Nanobody swaps against a NIPSNAP domain-containing protein, round by round

The target is a NIPSNAP domain-containing protein from Actinomycetes, and the binder is a nanobody; each chain is numbered sequentially from its first residue, not by an antibody scheme.

Target sequence: MFYEIRRYRTWPGMRDEWVEYMEGTVIPYMTGHGMAVVASLIDAEDPDGYLTMRRFASEAQHERVYAAVYETDRWKNEIYPMVEKLLDLDAVTVTRAAPTPHSPQP

Starting nanobody sequence: QVQLVETGGGLVQPGGSLRLSCTASGFSLRYEPMTWYRQAPGKQRELVAVIRPYGDRTNYTDSVRGRFTISRDNTKNMVYLQMNSLKPEDTAVYYCNVANTNSWGQGTQVTVSS

Structure prediction before any mutation:
Amino acid sequence: MFYEIRRYRTWPGMRDEWVEYMEGTVIPYMTGHGMAVVASLIDAEDPDGYLTMRRFASEAQHERVYAAVYETDRWKNEIYPMVEKLLDLDAVTVTRAAPTPHSPQP
Amino acid sequence: QVQLVETGGGLVQPGGSLRLSCTASGFSLRYEPMTWYRQAPGKQRELVAVIRPYGDRTNYTDSVRGRFTISRDNTKNMVYLQMNSLKPEDTAVYYCNVANTNSWGQGTQVTVSS
């Protein structure tokens, strides 16, 4: 089991709209395709900063879920264009992490 | 395990060309932005180029704009850096990276000297 911690930056002034879209559309879409999205967070110091976390059971499950989420017409033609409008996709950071033995499960 | 392997470096004269390749294993690169960085001896690692998942947008640091071209082949899980009109200042170890992670490969050395 491992997590992906994803840090995004929105374009200036877009964070409220991004959070609304992420929580109203993107997260339900992702979870409906089997992705465990376990956090939706704003950066307390960077007004354009946003963080999310994903949990995966294995690399094989990660590959299957990513194909199911990202290889659809809805993602390519509806969701990705909106994400690009709201986020600076050149500023995405991804950290992989393993839980400690006593980690609280988010 | 995520592994990144850079190839295609070498020794070239000023004005020459090289094409760098980056291969990833252990995950799909096709859904993430890809970047090339470089690090000269005694200097910090610096951004060179970035390409978005669908190849629809690229950006370059000013010192390479017009000379370098980033591209990707999502079916092969690869990213490339075509380097033209090379200058001694381009001498560095070149690294690829996915989604600006702290996971780095060994890099590939590019040396531009007469």

Everything below, from the structures to the verdicts on binding, was computed from predicted complexes, and none of it was measured.

The first round made three swaps in the starting nanobody, which served as the first parent sequence: Glu32 to Tyr in CDR1, and Arg52 to Tyr and Arg57 to Leu in CDR2. The triple-swap form of the binder was predicted to grip the target less tightly. In the parent sequence, Glu32 formed a salt bridge with the target's Arg6, while Arg52 paired with the target's Glu84 and Asp90 and lay against its Leu89. Arg57 had no steady contact. The changed binder could not be placed on the target with confidence, so its new contacts are unknown. Losing charged partners at positions 32 and 52 may have hurt, but the three swaps cannot be separated. The starting sequence remained the parent.

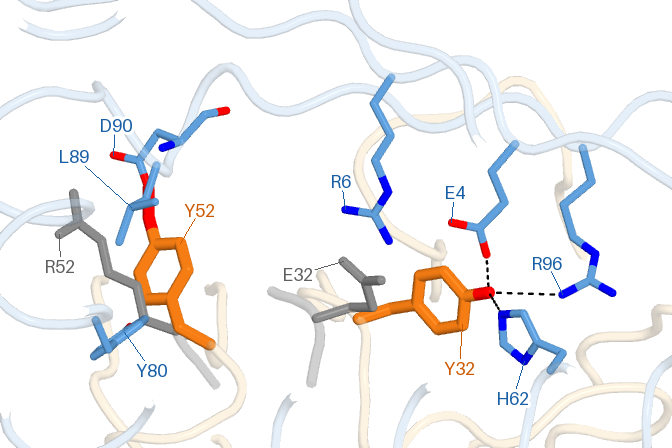
Glu32 to Tyr and Arg52 to Tyr, with the old side chains in gray, the new ones in orange and target residues including Arg6, Leu89 and Asp90 in blue. Here and below, any dashes link polar atoms that lie close in one sampled model; a bond that most other predictions lack is treated as absent in the text.

The second round paired Met34 to Val in CDR1 with Arg52 to Lys in CDR2. The double variant's engagement with the target likely remained steady. Residue 34 had no steady target contact before or after. Lys52 kept only a slight touch on the target's Glu84, giving up Arg52's salt bridges, and the binder's Arg30 lost its salt bridge with the target's Glu71. In return, Tyr54 gained contacts with the target's Tyr70 and Trp75, and the backbone of Gly26 gained a hydrogen bond to Arg96. These gains may have offset the losses. Neither swap was carried forward.

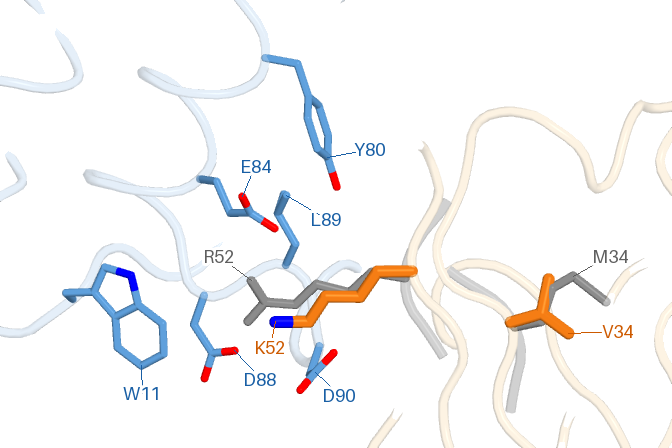
Arg52 to Lys and Met34 to Val, drawn with target residues including Glu84, Leu89 and Asp90.

The third round made one swap in CDR1, Glu32 to Asp, which keeps the negative charge but shortens the side chain. With Asp32 in place, the binder appeared, by prediction, to outbind the parent sequence. The salt bridge with the target's Arg6 was still there. Elsewhere, the binder's Val2 came to rest against Arg96, and Tyr54 added a hydrogen bond to the backbone of Tyr70 and a contact with Lys76. The shorter acid may simply have let the surrounding contacts settle better. Asp32 joined the parent sequence.

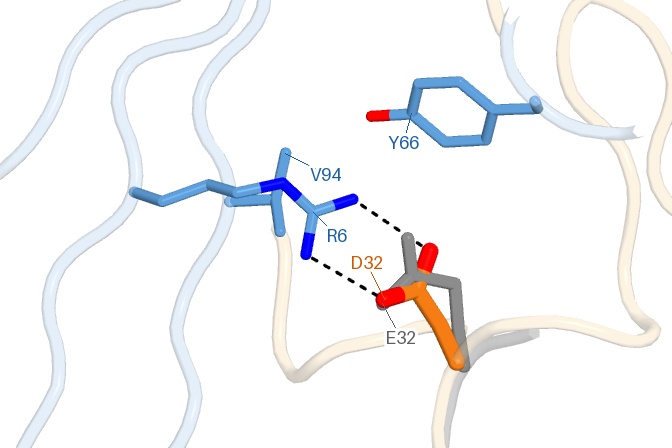
Glu32 to Asp, drawn with the target's Arg6, Tyr66 and Val94.

The fourth round combined Tyr54 to Thr and Asn59 to Gln in CDR2 with Ala99 to Val in CDR3. The predicted grip of this variant on the target loosened greatly. Tyr54 had been a busy residue, hydrogen-bonded to Trp75 and to the backbone of Tyr70 and lying against Trp75, Lys76 and Tyr80. Ala99 shared a backbone hydrogen bond with Val94 and touched its side chain, while Asn59 only grazed Asp90. No reliable placement emerged for the new binder. Threonine has no aromatic ring to replace tyrosine's broad surface, which may have contributed, but any of the three swaps could be responsible. All were dropped.

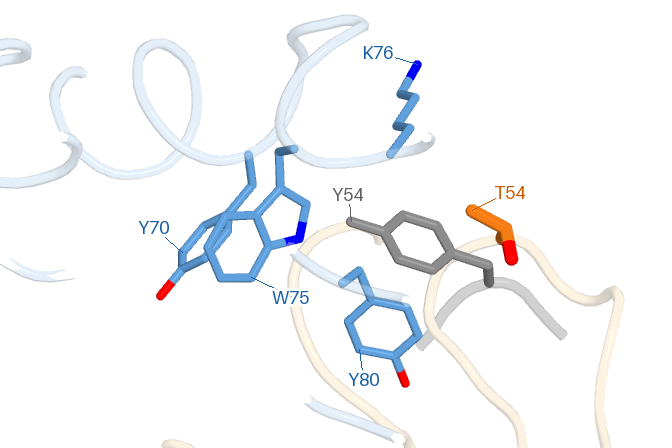
Tyr54 to Thr, drawn with the target's Tyr70, Trp75, Lys76 and Tyr80.

The fifth round changed two neighbors in CDR1: Tyr31 to Pro, and Asp32 back to Glu. The resulting form of the binder was predicted to grip the target far less tightly. Tyr31 had lain against the target's Tyr66, Tyr70 and Glu71, with a hydrogen bond to Glu71, and Asp32 had paired with Arg6. The model offered no dependable pose for the variant. Proline offers neither an aromatic ring nor a hydroxyl, so its loss of tyrosine's contacts is a plausible cause, though the pair was not tested separately here. The parent sequence kept Tyr31 and Asp32.

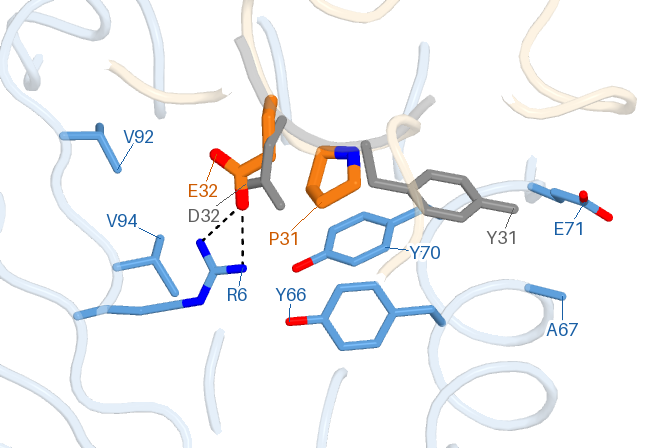
Tyr31 to Pro and Asp32 to Glu, drawn with target residues including Arg6, Tyr66, Tyr70 and Glu71.

The sixth round made one swap in each binding loop: Phe27 to Leu in CDR1, Arg52 to Tyr in CDR2 and Thr101 to Val in CDR3. The triple variant's engagement with the target likely intensified. Tyr52 gave up arginine's salt bridges but kept contact with Leu89 and Asp90 and hydrogen-bonded to Asp90. Leu27 touched its surroundings only lightly, where Phe27 had rested on Arg96, and Val101 stayed against Val94 as Thr101 had. The binder's Pro33 also reached Leu89, and Asn100 reached Thr93. Tyrosine can offer both an aromatic surface and a hydroxyl here, which may have helped, but the credit belongs to the set. All three swaps entered the parent sequence.

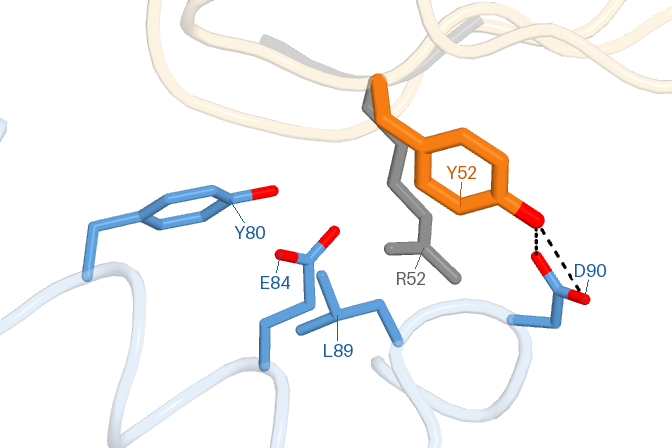
Arg52 to Tyr, drawn with the target's Tyr80, Glu84, Leu89 and Asp90.

The seventh round tested Ala99 to Leu alone, in CDR3. With Leu99 in place, the binder appeared, by prediction, to underperform the parent sequence by a wide margin. Ala99 sat close to the target's Val94, joined to it by a backbone hydrogen bond and side-chain contact. The leucine version had no trustworthy pose. The likely trouble is size: leucine is much bulkier than alanine, and this spot is close to the target's backbone. Ala99 stayed.

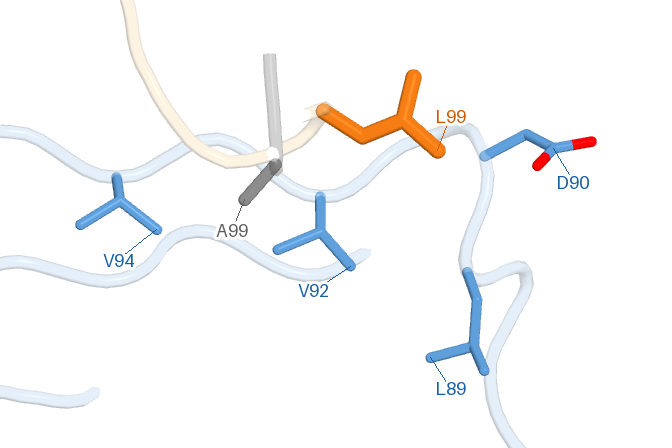
Ala99 to Leu, drawn with the target's Leu89, Asp90, Val92 and Val94.

The eighth round made three swaps in CDR2: Val50 to Leu, Tyr52 to Arg and Tyr54 to Val. The predicted grip of this variant on the target loosened greatly. Leu50 grazed Asp90 much as Val50 had. Arg52 regained salt bridges with Glu84 and Asp90, but lost tyrosine's contact with Leu89. Val54 touched only Tyr80, without the hydrogen bonds or the contacts with Trp75 and Lys76. Pro33 also lost Leu89, and Asn100 lost its hydrogen bond to the backbone of Asp90. The restored charge pairs evidently did not make up for the rest, but the harm cannot be pinned on one swap. None was kept.

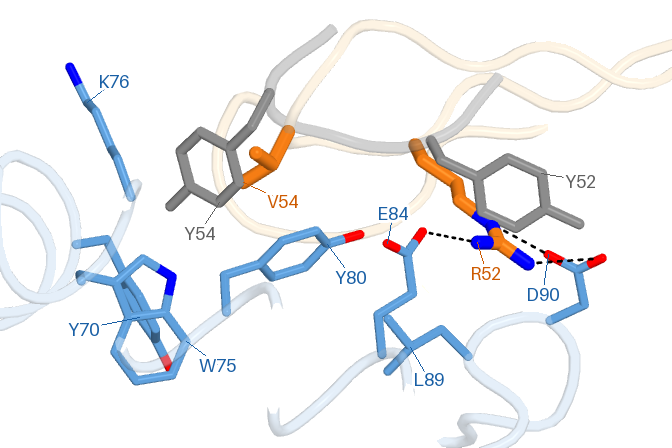
Tyr52 to Arg and Tyr54 to Val, drawn with target residues including Trp75, Tyr80, Glu84 and Asp90.

The ninth round changed Tyr52 to Lys in CDR2. The Lys52 form of the binder was predicted to grip the target less tightly. Tyr52's contacts with Leu89 and Asp90, and its hydrogen bond to Asp90, gave way to light touches on Tyr80, Glu84 and Asp90. A positive charge near two acids sounds attractive, but lysine has no aromatic ring, and that loss probably mattered more. Tyr52 was retained.

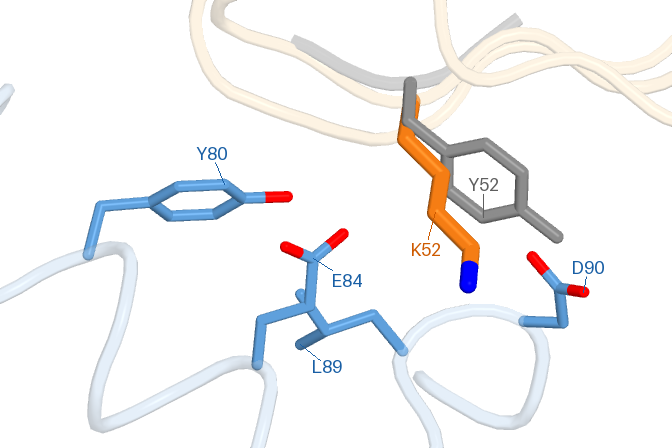
Tyr52 to Lys, drawn with the target's Tyr80, Glu84, Leu89 and Asp90.

The tenth round changed Asp56 to Gly, also in CDR2. The Gly56 variant's engagement with the target likely intensified. Neither residue made a steady contact, although Asp56 had sat near the target's Glu84, like charge facing like, in the starting design. Removing a negative charge from an acidic neighborhood may have eased some repulsion. Leu27 also settled against Tyr66. Gly56 was carried forward.

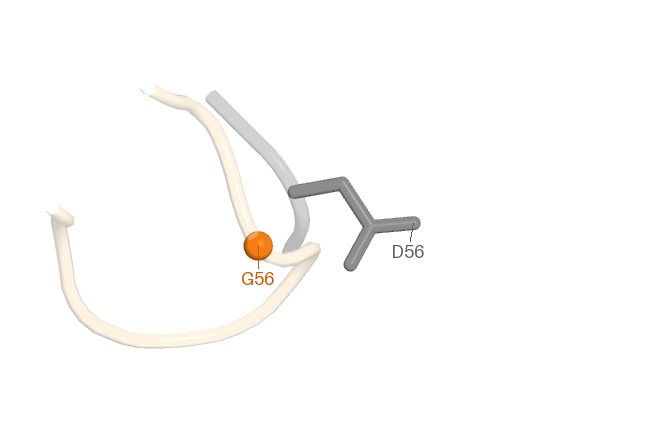
Asp56 to Gly, with no target residue close enough to be drawn.

The eleventh round exchanged one positive residue for another in CDR2, Arg57 to Lys. With Lys57 in place, the binder appeared, by prediction, to match the parent sequence. Arg57 by now formed a salt bridge with the target's Glu84, and Lys57 formed the same one. The shared positive charge probably explains the tie. The parent sequence kept Arg57.

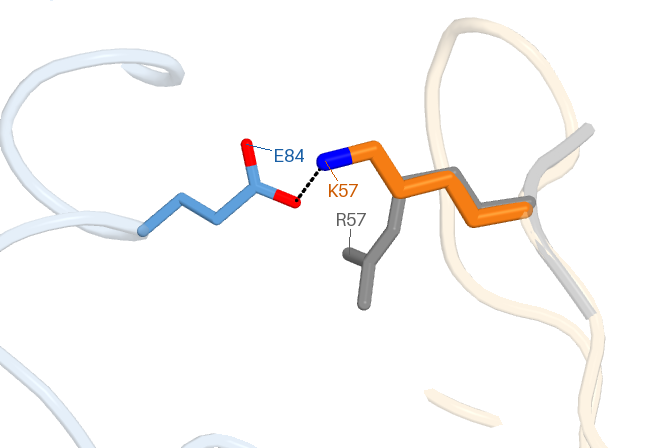
Arg57 to Lys, drawn with the target's Glu84.

The twelfth round made two swaps in CDR1, Arg30 to Ser and Met34 to Val. The predicted grip of this double variant on the target tightened. Arg30 had by this stage only brushed Glu71, and Ser30 made no steady contact. Residue 34 touched nothing on the target in either form. The contacts therefore do not explain the gain, nor do they show which swap produced it. Both were adopted.

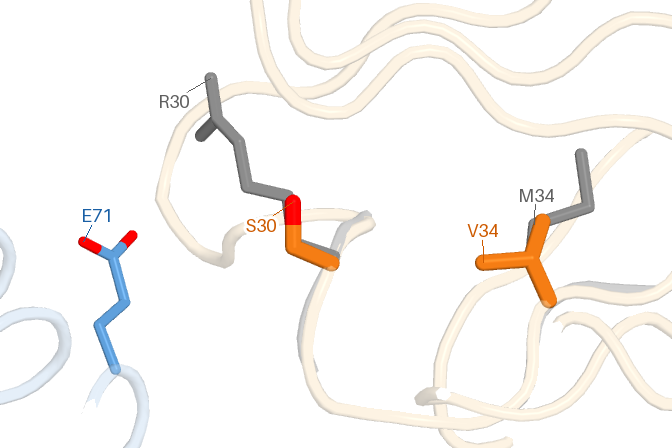
Arg30 to Ser and Met34 to Val, drawn with the target's Glu71.

The thirteenth round returned to CDR2 with Tyr52 to Ser. The Ser52 form of the binder was predicted to grip the target less tightly. Ser52 only skimmed Tyr80 and Glu84, losing Tyr52's contacts with Leu89 and Asp90. Pro33 shifted from Leu89 to Asp90 and Val92, and Arg57 gained a salt bridge with Asp90, yet these did not compensate. Serine is probably too small to cover the surface tyrosine had covered. Tyr52 stayed.

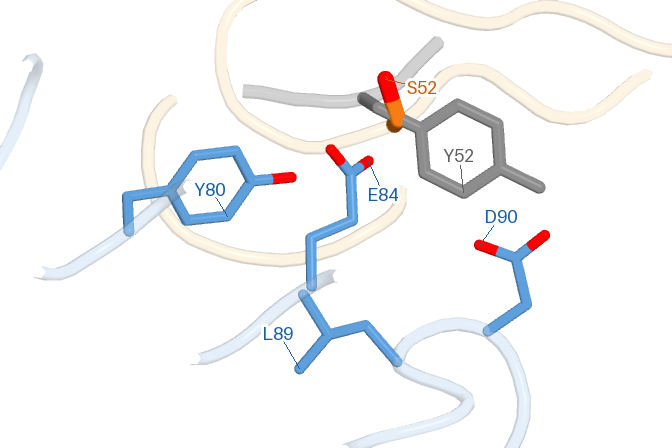
Tyr52 to Ser, drawn with the target's Tyr80, Glu84, Leu89 and Asp90.

The fourteenth round changed Ala99 to Gly in CDR3, removing a single methyl group. The Gly99 variant's engagement with the target likely faded sharply. Backbone hydrogen bonding survived, now reaching Thr93 as well as Val94, but the side-chain contact with Val94 was gone, and Leu27 lost Tyr66. The missing methyl is a plausible cause, though the drop seems large for so small a change. Ala99 was kept.

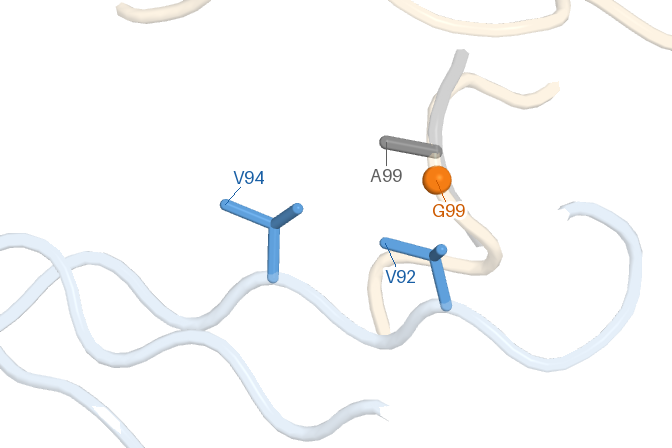
Ala99 to Gly, drawn with the target's Val92 and Val94.

The fifteenth round paired Gly26 to Met in CDR1 with Tyr54 to Ser in CDR2. With both in place, the binder appeared, by prediction, to underperform the parent sequence by a wide margin. Met26 kept the backbone hydrogen bond to Arg96 and added contacts with Glu59 and Arg96. Ser54 retained only Tyr80 from tyrosine's many partners. Leu27 lost Tyr66 and Val94, and Asn100 lost Thr93. Serine's small size may have played a part, but so may the bulky methionine. Neither swap was kept.

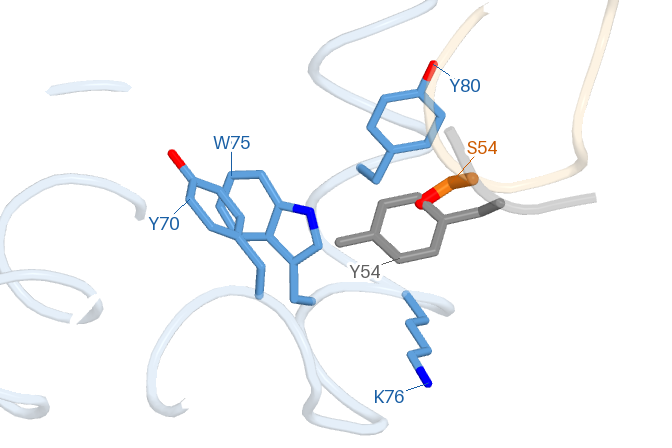
Tyr54 to Ser, drawn with the target's Tyr70, Trp75, Lys76 and Tyr80.

The sixteenth round changed Tyr52 to Asn. The predicted grip of the Asn52 variant on the target loosened. Asparagine only grazed Tyr80, Glu84, Leu89 and Asp90, without the hydrogen bond to Asp90, while Pro33 picked up Val92. Asparagine is polar but lacks an aromatic ring, which again seems the likeliest shortfall. Tyr52 remained.

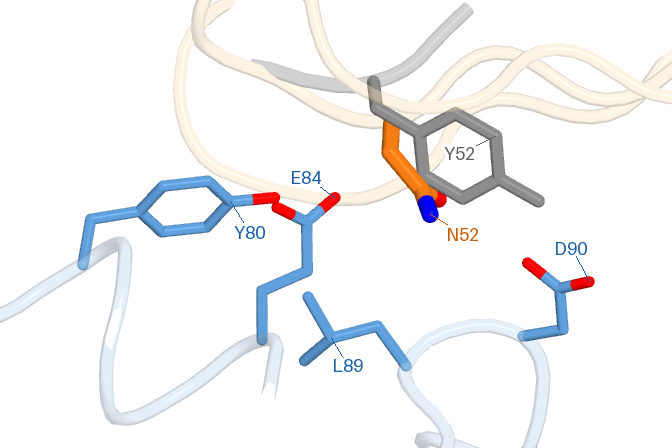
Tyr52 to Asn, drawn with the target's Tyr80, Glu84, Leu89 and Asp90.

The seventeenth round changed Tyr31 to Asn in CDR1. The Asn31 form of the binder was predicted to grip the target far less tightly. Of Tyr31's contacts, only the one with Tyr70 survived; Tyr66, Glu71 and the hydrogen bond to Glu71 were lost, and Leu27 also let go of Tyr66. The loss of the aromatic ring probably accounts for much of this. Tyr31 was retained.

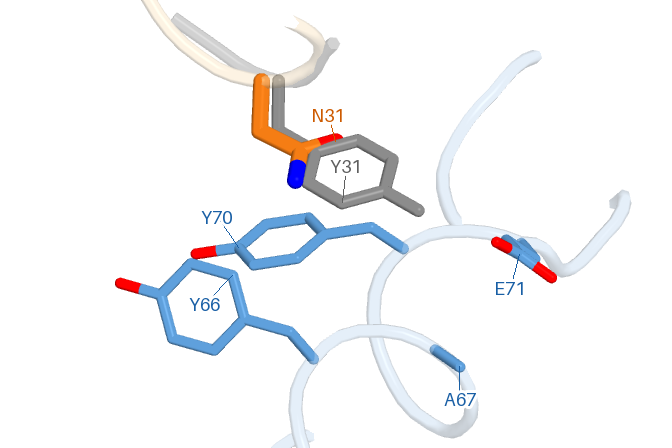
Tyr31 to Asn, drawn with the target's Tyr66, Ala67, Tyr70 and Glu71.

The eighteenth round tested Tyr54 to Val on its own. The Val54 variant's engagement with the target likely remained steady. Valine kept contact with Lys76 and Tyr80 but lost Trp75 and both hydrogen bonds. Its greasy side chain may preserve enough of the contact surface. The result also suggests that this swap alone did not cause the eighth round's large drop. The parent sequence kept Tyr54.

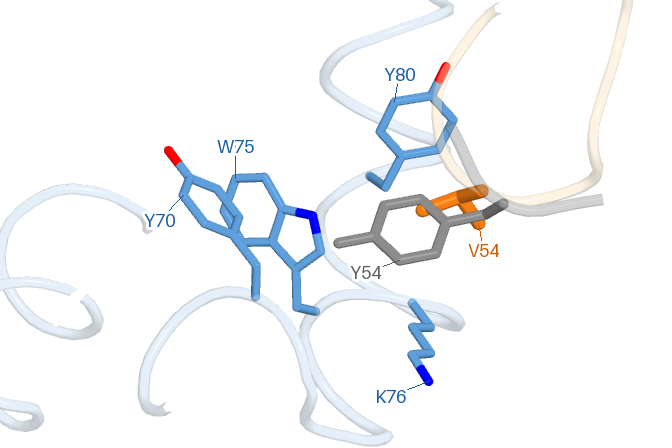
Tyr54 to Val, drawn with the target's Tyr70, Trp75, Lys76 and Tyr80.

The nineteenth round changed Asn100 to Val in CDR3. With Val100 in place, the binder appeared, by prediction, to underperform the parent sequence by a wide margin. Asn100's side chain had hydrogen-bonded to the backbone of Asp90 and Val92. Val100 rested on Val94 instead, and the whole binder shifted on the target, with Gly26 losing its hydrogen bond to Arg96 and Leu27 losing Tyr66 and Val94. Valine's side chain cannot form hydrogen bonds, which probably cost the binder its anchor here. Asn100 stayed.

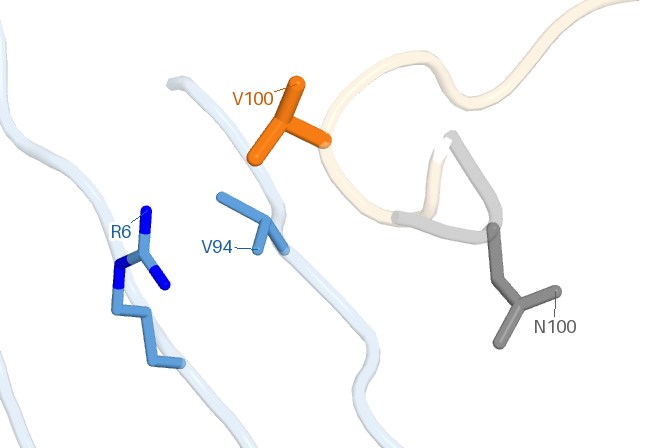
Asn100 to Val, with the old binder laid onto the new pose and the target's Arg6 and Val94 drawn.

The best design was therefore the parent sequence left by the twelfth round, predicted to bind far better than the starting nanobody. It carries Phe27 to Leu, Arg30 to Ser, Glu32 to Asp, Met34 to Val, Arg52 to Tyr, Asp56 to Gly and Thr101 to Val.

Final nanobody sequence: QVQLVETGGGLVQPGGSLRLSCTASGLSLSYDPVTWYRQAPGKQRELVAVIYPYGGRTNYTDSVRGRFTISRDNTKNMVYLQMNSLKPEDTAVYYCNVANVNSWGQGTQVTVSS

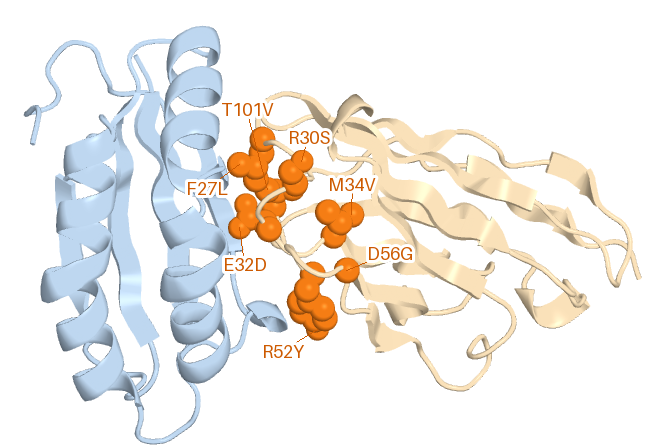
The whole final complex, with the target in pale blue, the binder in pale orange and the side chains that differ from the start as orange spheres.

Taken together, the predictions favor a binder that meets this target with a few well-fitted side chains. In CDR3, position 99 wants alanine: glycine and leucine each fared far worse alone, and valine failed in company. Position 100 wants asparagine, whose side chain can hydrogen-bond to the target's backbone at Asp90 and Val92. In CDR1, position 31 wants tyrosine against Tyr66, Tyr70 and Glu71, and position 32 wants a short acid facing Arg6.

In CDR2, once the sixth round's swaps were in place, position 52 favored tyrosine beside Leu89 and Asp90; lysine, serine and asparagine each did worse alone. Position 54 accepts tyrosine or valine about equally, while threonine and serine were tried only alongside other swaps and remain in doubt. Position 57 suits either positive residue, opposite Glu84. Near that same acid, a negative charge at position 56 is best avoided.

Leucine at 27 and valine at 101 arrived together with Tyr52, and serine at 30 arrived with valine at 34, so their separate worth is unsettled. The broader lesson the predictions favor is to protect the close-fitting residues of CDR3 and the tyrosine at position 31, and not to assume that adding a charge pair will repay the loss of a well-placed aromatic ring.